# Fitting a minibinder to an NmrA-like protein

A tryptophan on a helix of the target, an NmrA-like domain-containing protein, offered a broad aromatic face in a site edged by charged side chains.

Target sequence: MDTMAGQDMDQLPLIAVTGVTGNIGGAAAAALSAEGYPLRLLARVSSLGRVPRLKGAQAAPFIFGYDPQTVEALRGVGTVFMVSAHEGPGRVQEHKGFVDAAQEAGVRHLVYLSFDGASEDADFTLGRDHYATEEYIKKSGLPYTFLRDNFYIEAFIEWGKSGIIAGPAGDGRVSAVSQRDVAAAVTAILRNPALHSNTTYTLTGPQSLTLGEIAGILSRETGTAVTYKNETLEEAYASRRAQYDVPDWEPDAWVSTYTAIGSGRLAGVTHDVELITGALPLSFEDVLRISGQETR

Starting minibinder, 74 residues: MTKEEIKEILEEFKLYLYEVYLEPYMQTEFMSPEKVKKKMLEFLNYLEEEGIKFTEEEIEELKAKALKLFFKNV

Backbone model:
Amino acid sequence: MDTMAGQDMDQLPLIAVTGVTGNIGGAAAAALSAEGYPLRLLARVSSLGRVPRLKGAQAAPFIFGYDPQTVEALRGVGTVFMVSAHEGPGRVQEHKGFVDAAQEAGVRHLVYLSFDGASEDADFTLGRDHYATEEYIKKSGLPYTFLRDNFYIEAFIEWGKSGIIAGPAGDGRVSAVSQRDVAAAVTAILRNPALHSNTTYTLTGPQSLTLGEIAGILSRETGTAVTYKNETLEEAYASRRAQYDVPDWEPDAWVSTYTAIGSGRLAGVTHDVELITGALPLSFEDVLRISGQETR
Amino acid sequence: MTKEEIKEILEEFKLYLYEVYLEPYMQTEFMSPEKVKKKMLEFLNYLEEEGIKFTEEEIEELKAKALKLFFKNV
Repeated sequence: MDTMAGQDMDQLPLIAVTGVTGNIGGAAAAALSAEGYPLRLLARVSSLGRVPRLKGAQAAPFIFGYDPQTVEALRGVGTVFMVSAHEGPGRVQEHKGFVDAAQEAGVRHLVYLSFDGASEDADFTLGRDHYATEEYIKKSGLPYTFLRDNFYIEAFIEWGKSGIIAGPAGDGRVSAVSQRDVAAAVTAILRNPALHSNTTYTLTGPQSLTLGEIAGILSRETGTAVTYKNETLEEAYASRRAQYDVPDWEPDAWVSTYTAIGSGRLAGVTHDVELITGALPLSFEDVLRISGQETR
Repeated sequence: MTKEEIKEILEEFKLYLYEVYLEPYMQTEFMSPEKVKKKMLEFLNYLEEEGIKFTEEEIEELKAKALKLFFKNV
């Protein structure tokens, strides 16, 4: 009997990718395209010109939110990779609308990029948005995969370029993860979403580090002095309000980044990157060395 | 450029930053003035590839206003 051989040529399910102009969605789309997966690359109308041209991929306009354009962008899609919408007070409603559109369009699986420690009362204020979104996806009945990542190694590298990292993290530890590893995990899940149905993964790097230790790594690897200043909560708000002219929700998110680290809730190291990808996650040193080679 | 055109470009620039650099956990606090100016130039280059032309004066104005999106006293 040879029934399996006759079905190997069946069309692969269409995969929709959001965040395709960014580091994670862009890398996942490129990898899947190179492997012959049919893709629909979702971007805002104003961003369509920046969508990469990839084999087997078509760009489609969408918005985060419930909209006929978004429903149409998702029609015929088997699996969608959903990143978060632009940070802001309306983000959860935009996410719920997107989930409603995916459900109406008949999407069969939703992969959502969430955050480690997502909970209703998360210290990281934007982590509450991720919890609300996860709960709504579960209530929708859509088969899902949640990827709860951590703060990015790449973010700390960028921030260390000023020479000072400052915030109220105390002696808290963070298990920062490379965007490269998050993209690799997304790619692996999108190849075979059924293997990951109704599963939550926690994606971390291999190191649980204090901000002082991160500053030390940055200093050593770049040759530029980087220090960590532990602020009180009052100092953290005062310094940011003196420097930045932004709505209050932004300093709340910035400061809560550090108090979340200080809480210890982001300190756990998991093996889920390796479980999903088959490769060990990158360390801070690894990411710094890769970045140095790419700029040559 | 009109004030409304500048406002629209600045709003699209904020979305560009989020889409291509900041991502969900790389918040605006991580931006330095140097990085904001560099990213504005990258964004304007994309718009020029789509046929929109900017004078040097317009580019410098947009870079300066981009700094004001995030920083006091600039």

That tryptophan, Trp254, lay against the loop following the binder's first helix. The helix itself faced target Arg44, Arg50 and His86, and the binder's tail ran alongside target Tyr244. All structures and binding effects described here were computed, and none was measured. Each round mutated the parent sequence, meaning the best design up to that point.

## Round 1: E12W and Y18T

E12W and Y18T, both in the first helix, were predicted to impair binding severely. Binder Glu12 had formed a salt bridge with target Arg44 and a hydrogen bond with target Ser46, while binder Tyr18 had rested on target His86. The variant could not be placed reliably, so the loss of charge and aromatic surface was only a plausible cause.

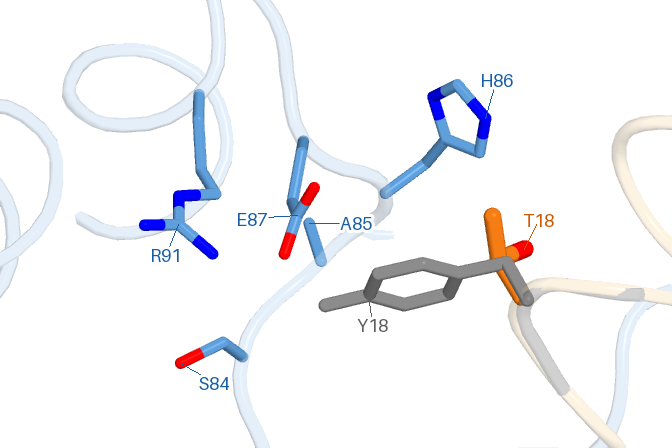
Y18T is overlaid on the parent's pose near target Ala85, His86 and Glu87, with the old side chain gray, the new one orange and target residues blue. Throughout, dashed lines are the polar contacts of just the one model drawn; some don't hold up in repeat predictions, and the text doesn't count them.

## Round 2: E19M and M26L

With E19M and M26L, predicted affinity decreased sharply. In the first helix, Glu19 had paired with the target's Arg44 and Arg50 and hydrogen-bonded to its Ser47; in the binder's loop, Met26 had touched target Ala155. No dependable complex emerged, perhaps because neutral methionine cannot replace an acid between arginines.

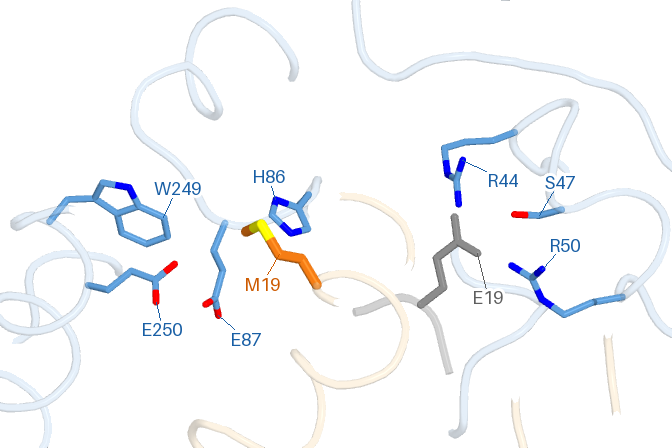
E19M is overlaid on the parent's pose near target Arg44, Ser47 and Arg50.

## Round 3: E19S and E29K

E19S with E29K was expected to hurt binding greatly. Binder Glu29 had formed a salt bridge with target Arg240, which lysine would tend to repel, and serine removed the charge at binder position 19. Either change might explain why no convincing binding mode was found.

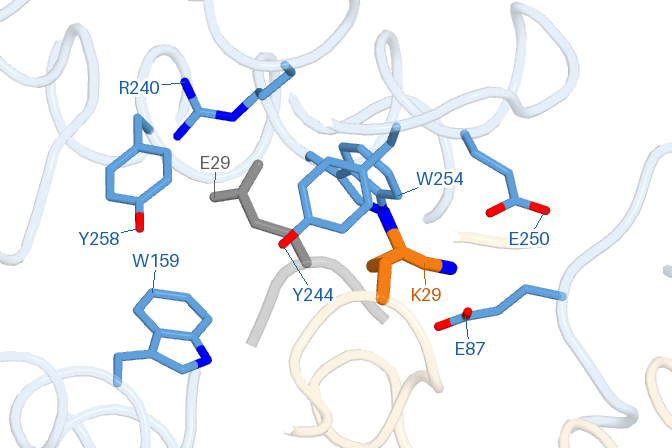
E29K is shown with target Arg240, Tyr244 and Trp254.

## Round 4: V20T and Y25H

V20T and Y25H were predicted to improve binding, and both entered the parent sequence. In the binder's loop, Tyr25 had nestled among target Phe115, Phe124, Phe151 and Tyr152. Histidine kept most of this packing, met target His130 and hydrogen-bonded to target Asp149, while binder Met26 gained contact with target Tyr152. Binder position 20 only grazed the target before and after. The likelier source of the gain was therefore a small polar ring suiting a partly polar pocket, although neither mutation was tested alone.

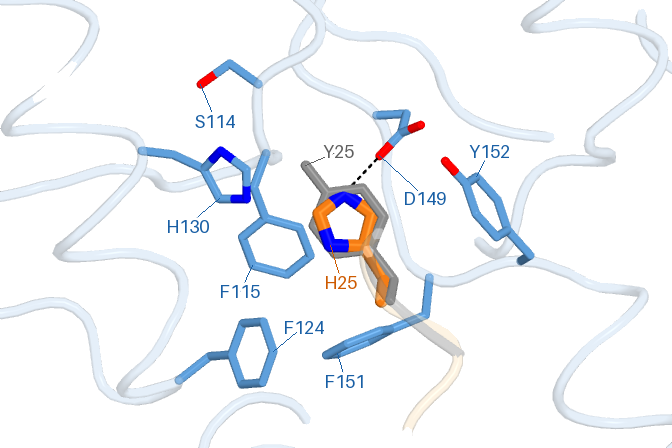
Y25H is shown with target Phe115, His130, Asp149 and Phe151.

## Round 5: M26L and F71Y

M26L and F71Y decreased predicted affinity. Binder residue 26 exchanged target Tyr152 and Ala155 for Phe151, Trp159 and Thr257. In the tail, Tyr71 kept contact with target Tyr244 and added Gln243. Despite other new contacts, binder Tyr21 and Glu23 lost their hydrogen bonds to target Glu158 and Asn23, respectively, suggesting that the branched leucine had shifted the loop.

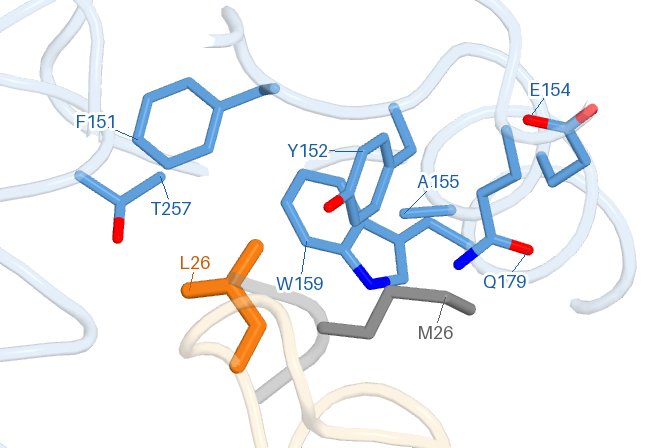
M26L is shown with target Phe151, Tyr152, Ala155 and Trp159.

## Round 6: P24W and E29W

The loop mutations P24W and E29W were expected to hurt binding. Binder Pro24 had scarcely met the target, whereas tryptophan reached the target's Glu154, Ala155, Glu158 and Gln179. Binder Trp29 lay against target Arg240 without the former salt bridge, and binder His25 lost its contacts with target Phe115, His130 and Asp149. The added bulk apparently did not repay these losses.

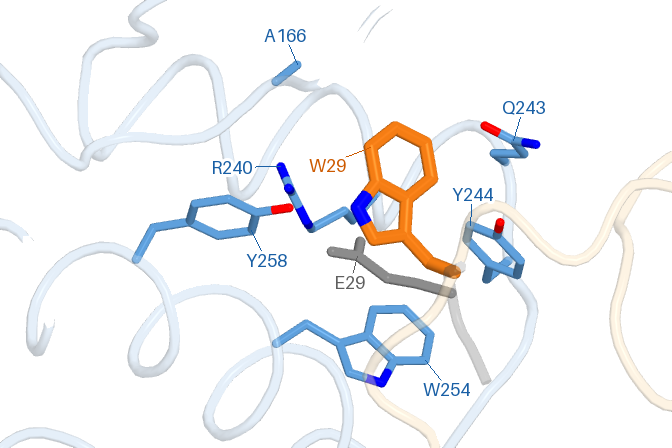
E29W is shown with target Arg240, Tyr244 and Trp254.

## Round 7: Y16F and E19K

After Y16F and E19K, predicted affinity fell steeply. Binder Tyr16 had leaned on target Arg50, and binder Glu19 had paired with that arginine and target Arg44. Lysine probably brought repulsion to this basic patch, but the variant's placement was too uncertain to reveal new contacts.

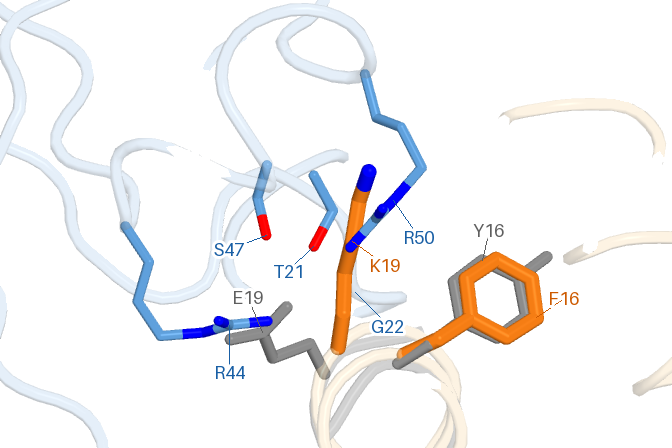
E19K and Y16F are overlaid on the parent's pose near target Arg44, Ser47 and Arg50.

## Round 8: Y16F and Q27R

Y16F with Q27R was predicted to impair binding. Binder Phe16 preserved the contact with target Arg50. In the loop, Arg27 stayed against target Trp254, reached target Phe124 and formed a salt bridge with target Glu87, but lacked glutamine's hydrogen bond to target Thr257. That bond may have mattered more than the new charge pair.

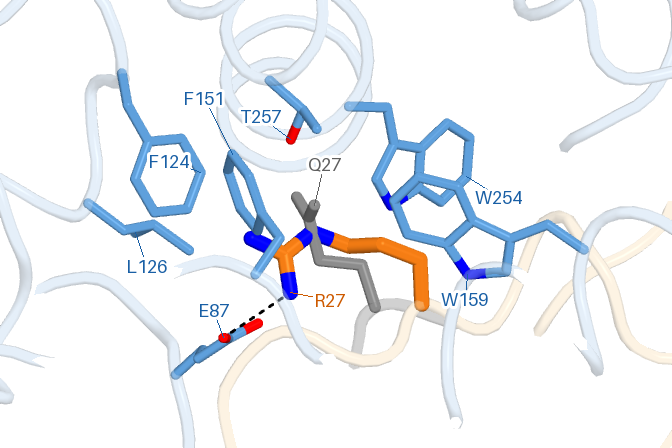
Q27R is shown with target Glu87, Phe124, Trp254 and Thr257.

## Round 9: E19T and K72R

E19T and K72R brought a large decrease in predicted affinity. Binder Thr19 made only a backbone hydrogen bond to target Thr21, surrendering glutamate's salt bridges, and binder Glu12 also lost its pairing with target Arg44. In the tail, Arg72 retained lysine's bonds to the target backbone and added a salt bridge with target Asp245, seemingly too little to offset a loosened first helix.

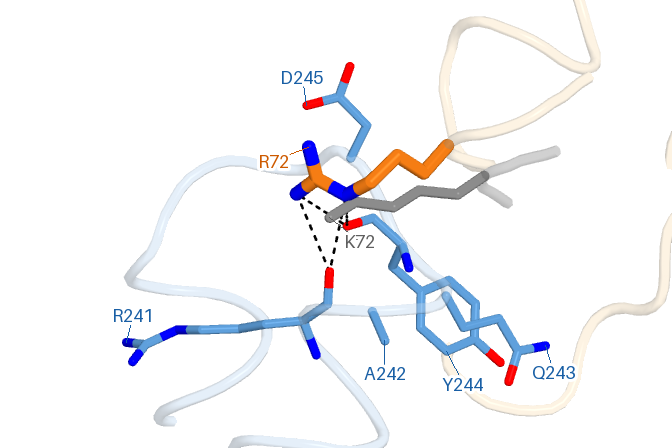
K72R is shown with target Arg241, Gln243, Tyr244 and Asp245.

## Round 10: Q27H and F43H

With Q27H and F43H, predicted affinity increased, and both were carried forward. Binder His27 kept glutamine's contact with target Trp254 and its hydrogen bond to target Thr257, while adding packing against target Phe124. On the second helix, Phe43 had only brushed target Arg50, whereas histidine hydrogen-bonded to it. Binder His25 and Tyr46 also gained hydrogen bonds, although binder Glu19 lost its salt bridge to that arginine. Either site may have benefited from a ring capable of hydrogen bonding.

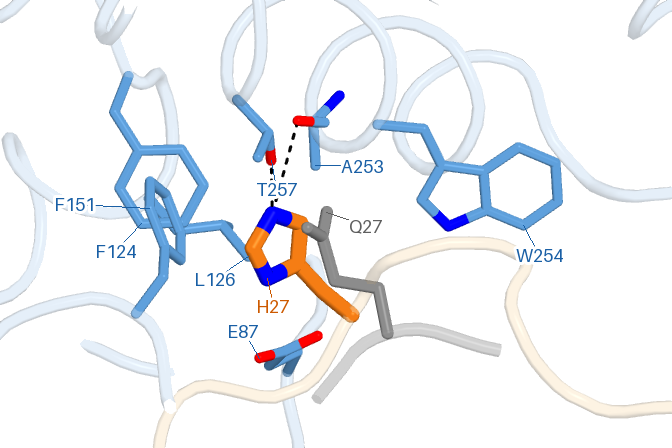
Q27H is shown with target Phe124, Trp254 and Thr257.

## Round 11: Y18F and T28I

Y18F and T28I were expected to help binding and joined the parent sequence. Binder Phe18 still lay on target Ala85, His86 and Glu87, though without tyrosine's hydrogen bonds to target Ser84 and Ala85. In the loop, Ile28 settled against target Trp254, which threonine had hardly reached, and binder Glu23 gained a hydrogen bond to target Gln179. Nonpolar cover for the indole ring plausibly contributed.

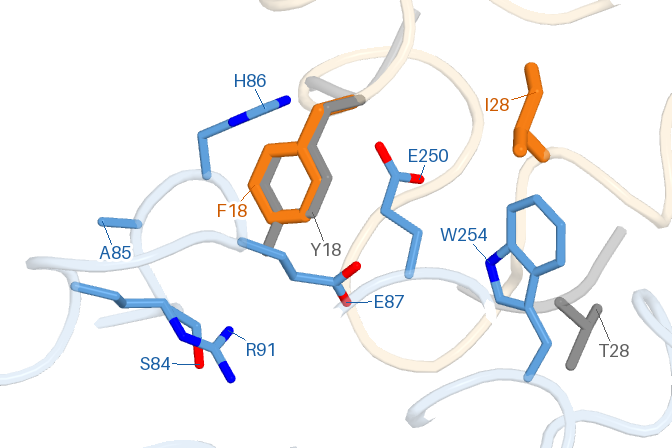
Y18F and T28I are shown with target Ala85, His86, Glu87 and Trp254.

## Round 12: E23L and E29Q

E23L and E29Q lowered predicted affinity. Binder Glu23 had hydrogen-bonded to target Asn23 and Gln179, whereas leucine merely touched target Val83. Binder Gln29 reduced the salt bridge with target Arg240 to a hydrogen bond and lost contact with target Tyr244. These polar partners appeared better served by acids.

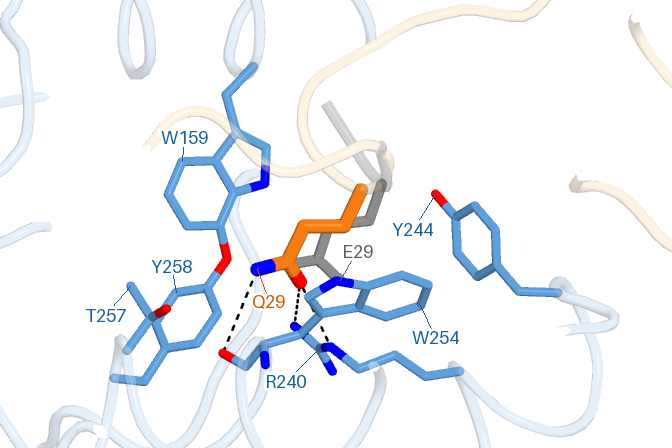
E29Q is shown with target Arg240, Tyr244 and Trp254.

## Round 13: P24Y and M26I

P24Y and M26I were predicted to impair binding. Their own contacts explained little: binder residue 24 remained marginal, and residue 26 still met target Ala155. However, binder His25 and His27 lost their hydrogen bonds to target His130 and Thr257, respectively. Removing proline or adding a β-branched side chain may have reshaped the loop.

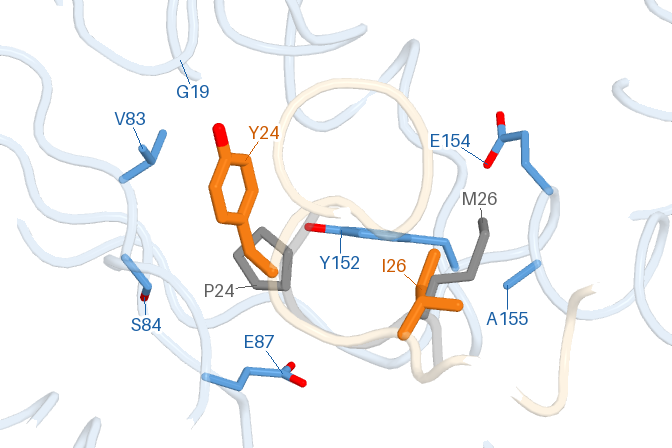
M26I and P24Y are shown with target Glu87, Tyr152 and Ala155.

## Round 14: F18H and H27Q

With F18H and the reversion H27Q, predicted affinity decreased. Binder His18 gained hydrogen bonds to the target backbone from Ser84 to His86 but left target Glu87. Binder Gln27 held no lasting contact where histidine had engaged target Phe124, Ala253, Trp254 and Thr257. This supported a role for the ring at position 27 without isolating it.

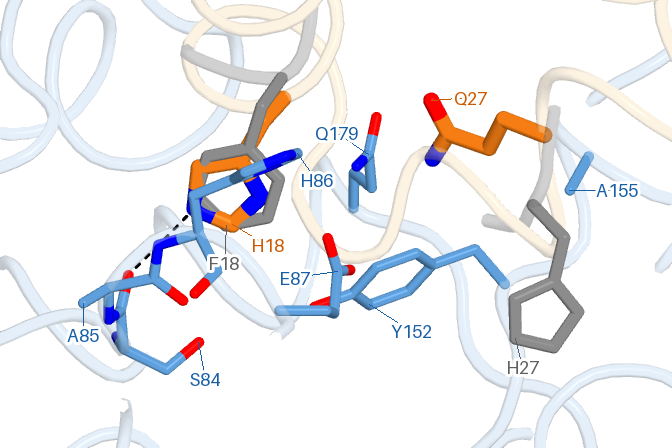
F18H and H27Q are shown with target Ser84, Ala85, His86 and Glu87.

## Round 15: E19T and F30L

E19T with F30L was expected to hurt binding. In the loop, Leu30 kept phenylalanine's contacts with target Ala155 and Trp159 and added Glu158. Binder Thr19 again bonded to target Thr21 and lacked the salt bridge with target Arg44, while binder Phe18 slipped off target Ala85 and Glu87. The missing acid seemed the likelier cause.

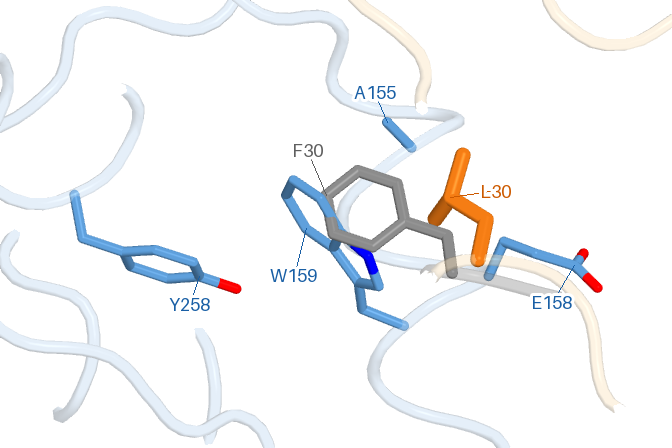
F30L is shown with target Ala155, Glu158 and Trp159.

## The resulting design and what the target favored

The best design came from round 11 and was predicted to bind far better than the starting minibinder. It carried Y18F, V20T, Y25H, Q27H, T28I and F43H.

Final sequence: MTKEEIKEILEEFKLYLFETYLEPHMHIEFMSPEKVKKKMLEHLNYLEEEGIKFTEEEIEELKAKALKLFFKNV

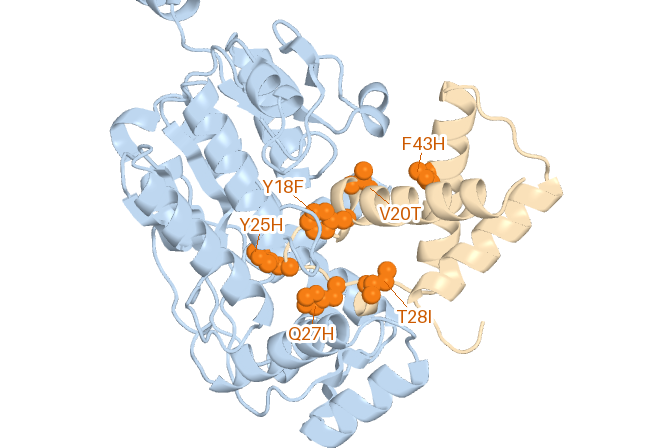
The final complex is shown with the target pale blue, the binder pale orange and the side chains that differ from the start as orange spheres.

Because mutations came in pairs, preferences at single positions remained inferences. The predictions favored glutamates at binder positions 12 and 19 facing target Arg44, at 29 facing target Arg240, and at 23 beside target Asn23 and Gln179. They favored histidines that both packed and hydrogen-bonded, at 25 near target His130 and Asp149 and at 27 near target Trp254 and Thr257. Binder Phe18 and Ile28 supplied nonpolar packing, binder His43 bonded to target Arg50, and binder Lys72 held the tail against the target backbone.

The predictions argued most consistently against replacing binder Glu19, since every variant with a neutral or basic residue there fared worse. They also disfavored removing the acid at position 29 and exchanging binder Pro24 or Met26, for which any new contacts came with lost hydrogen bonds nearby.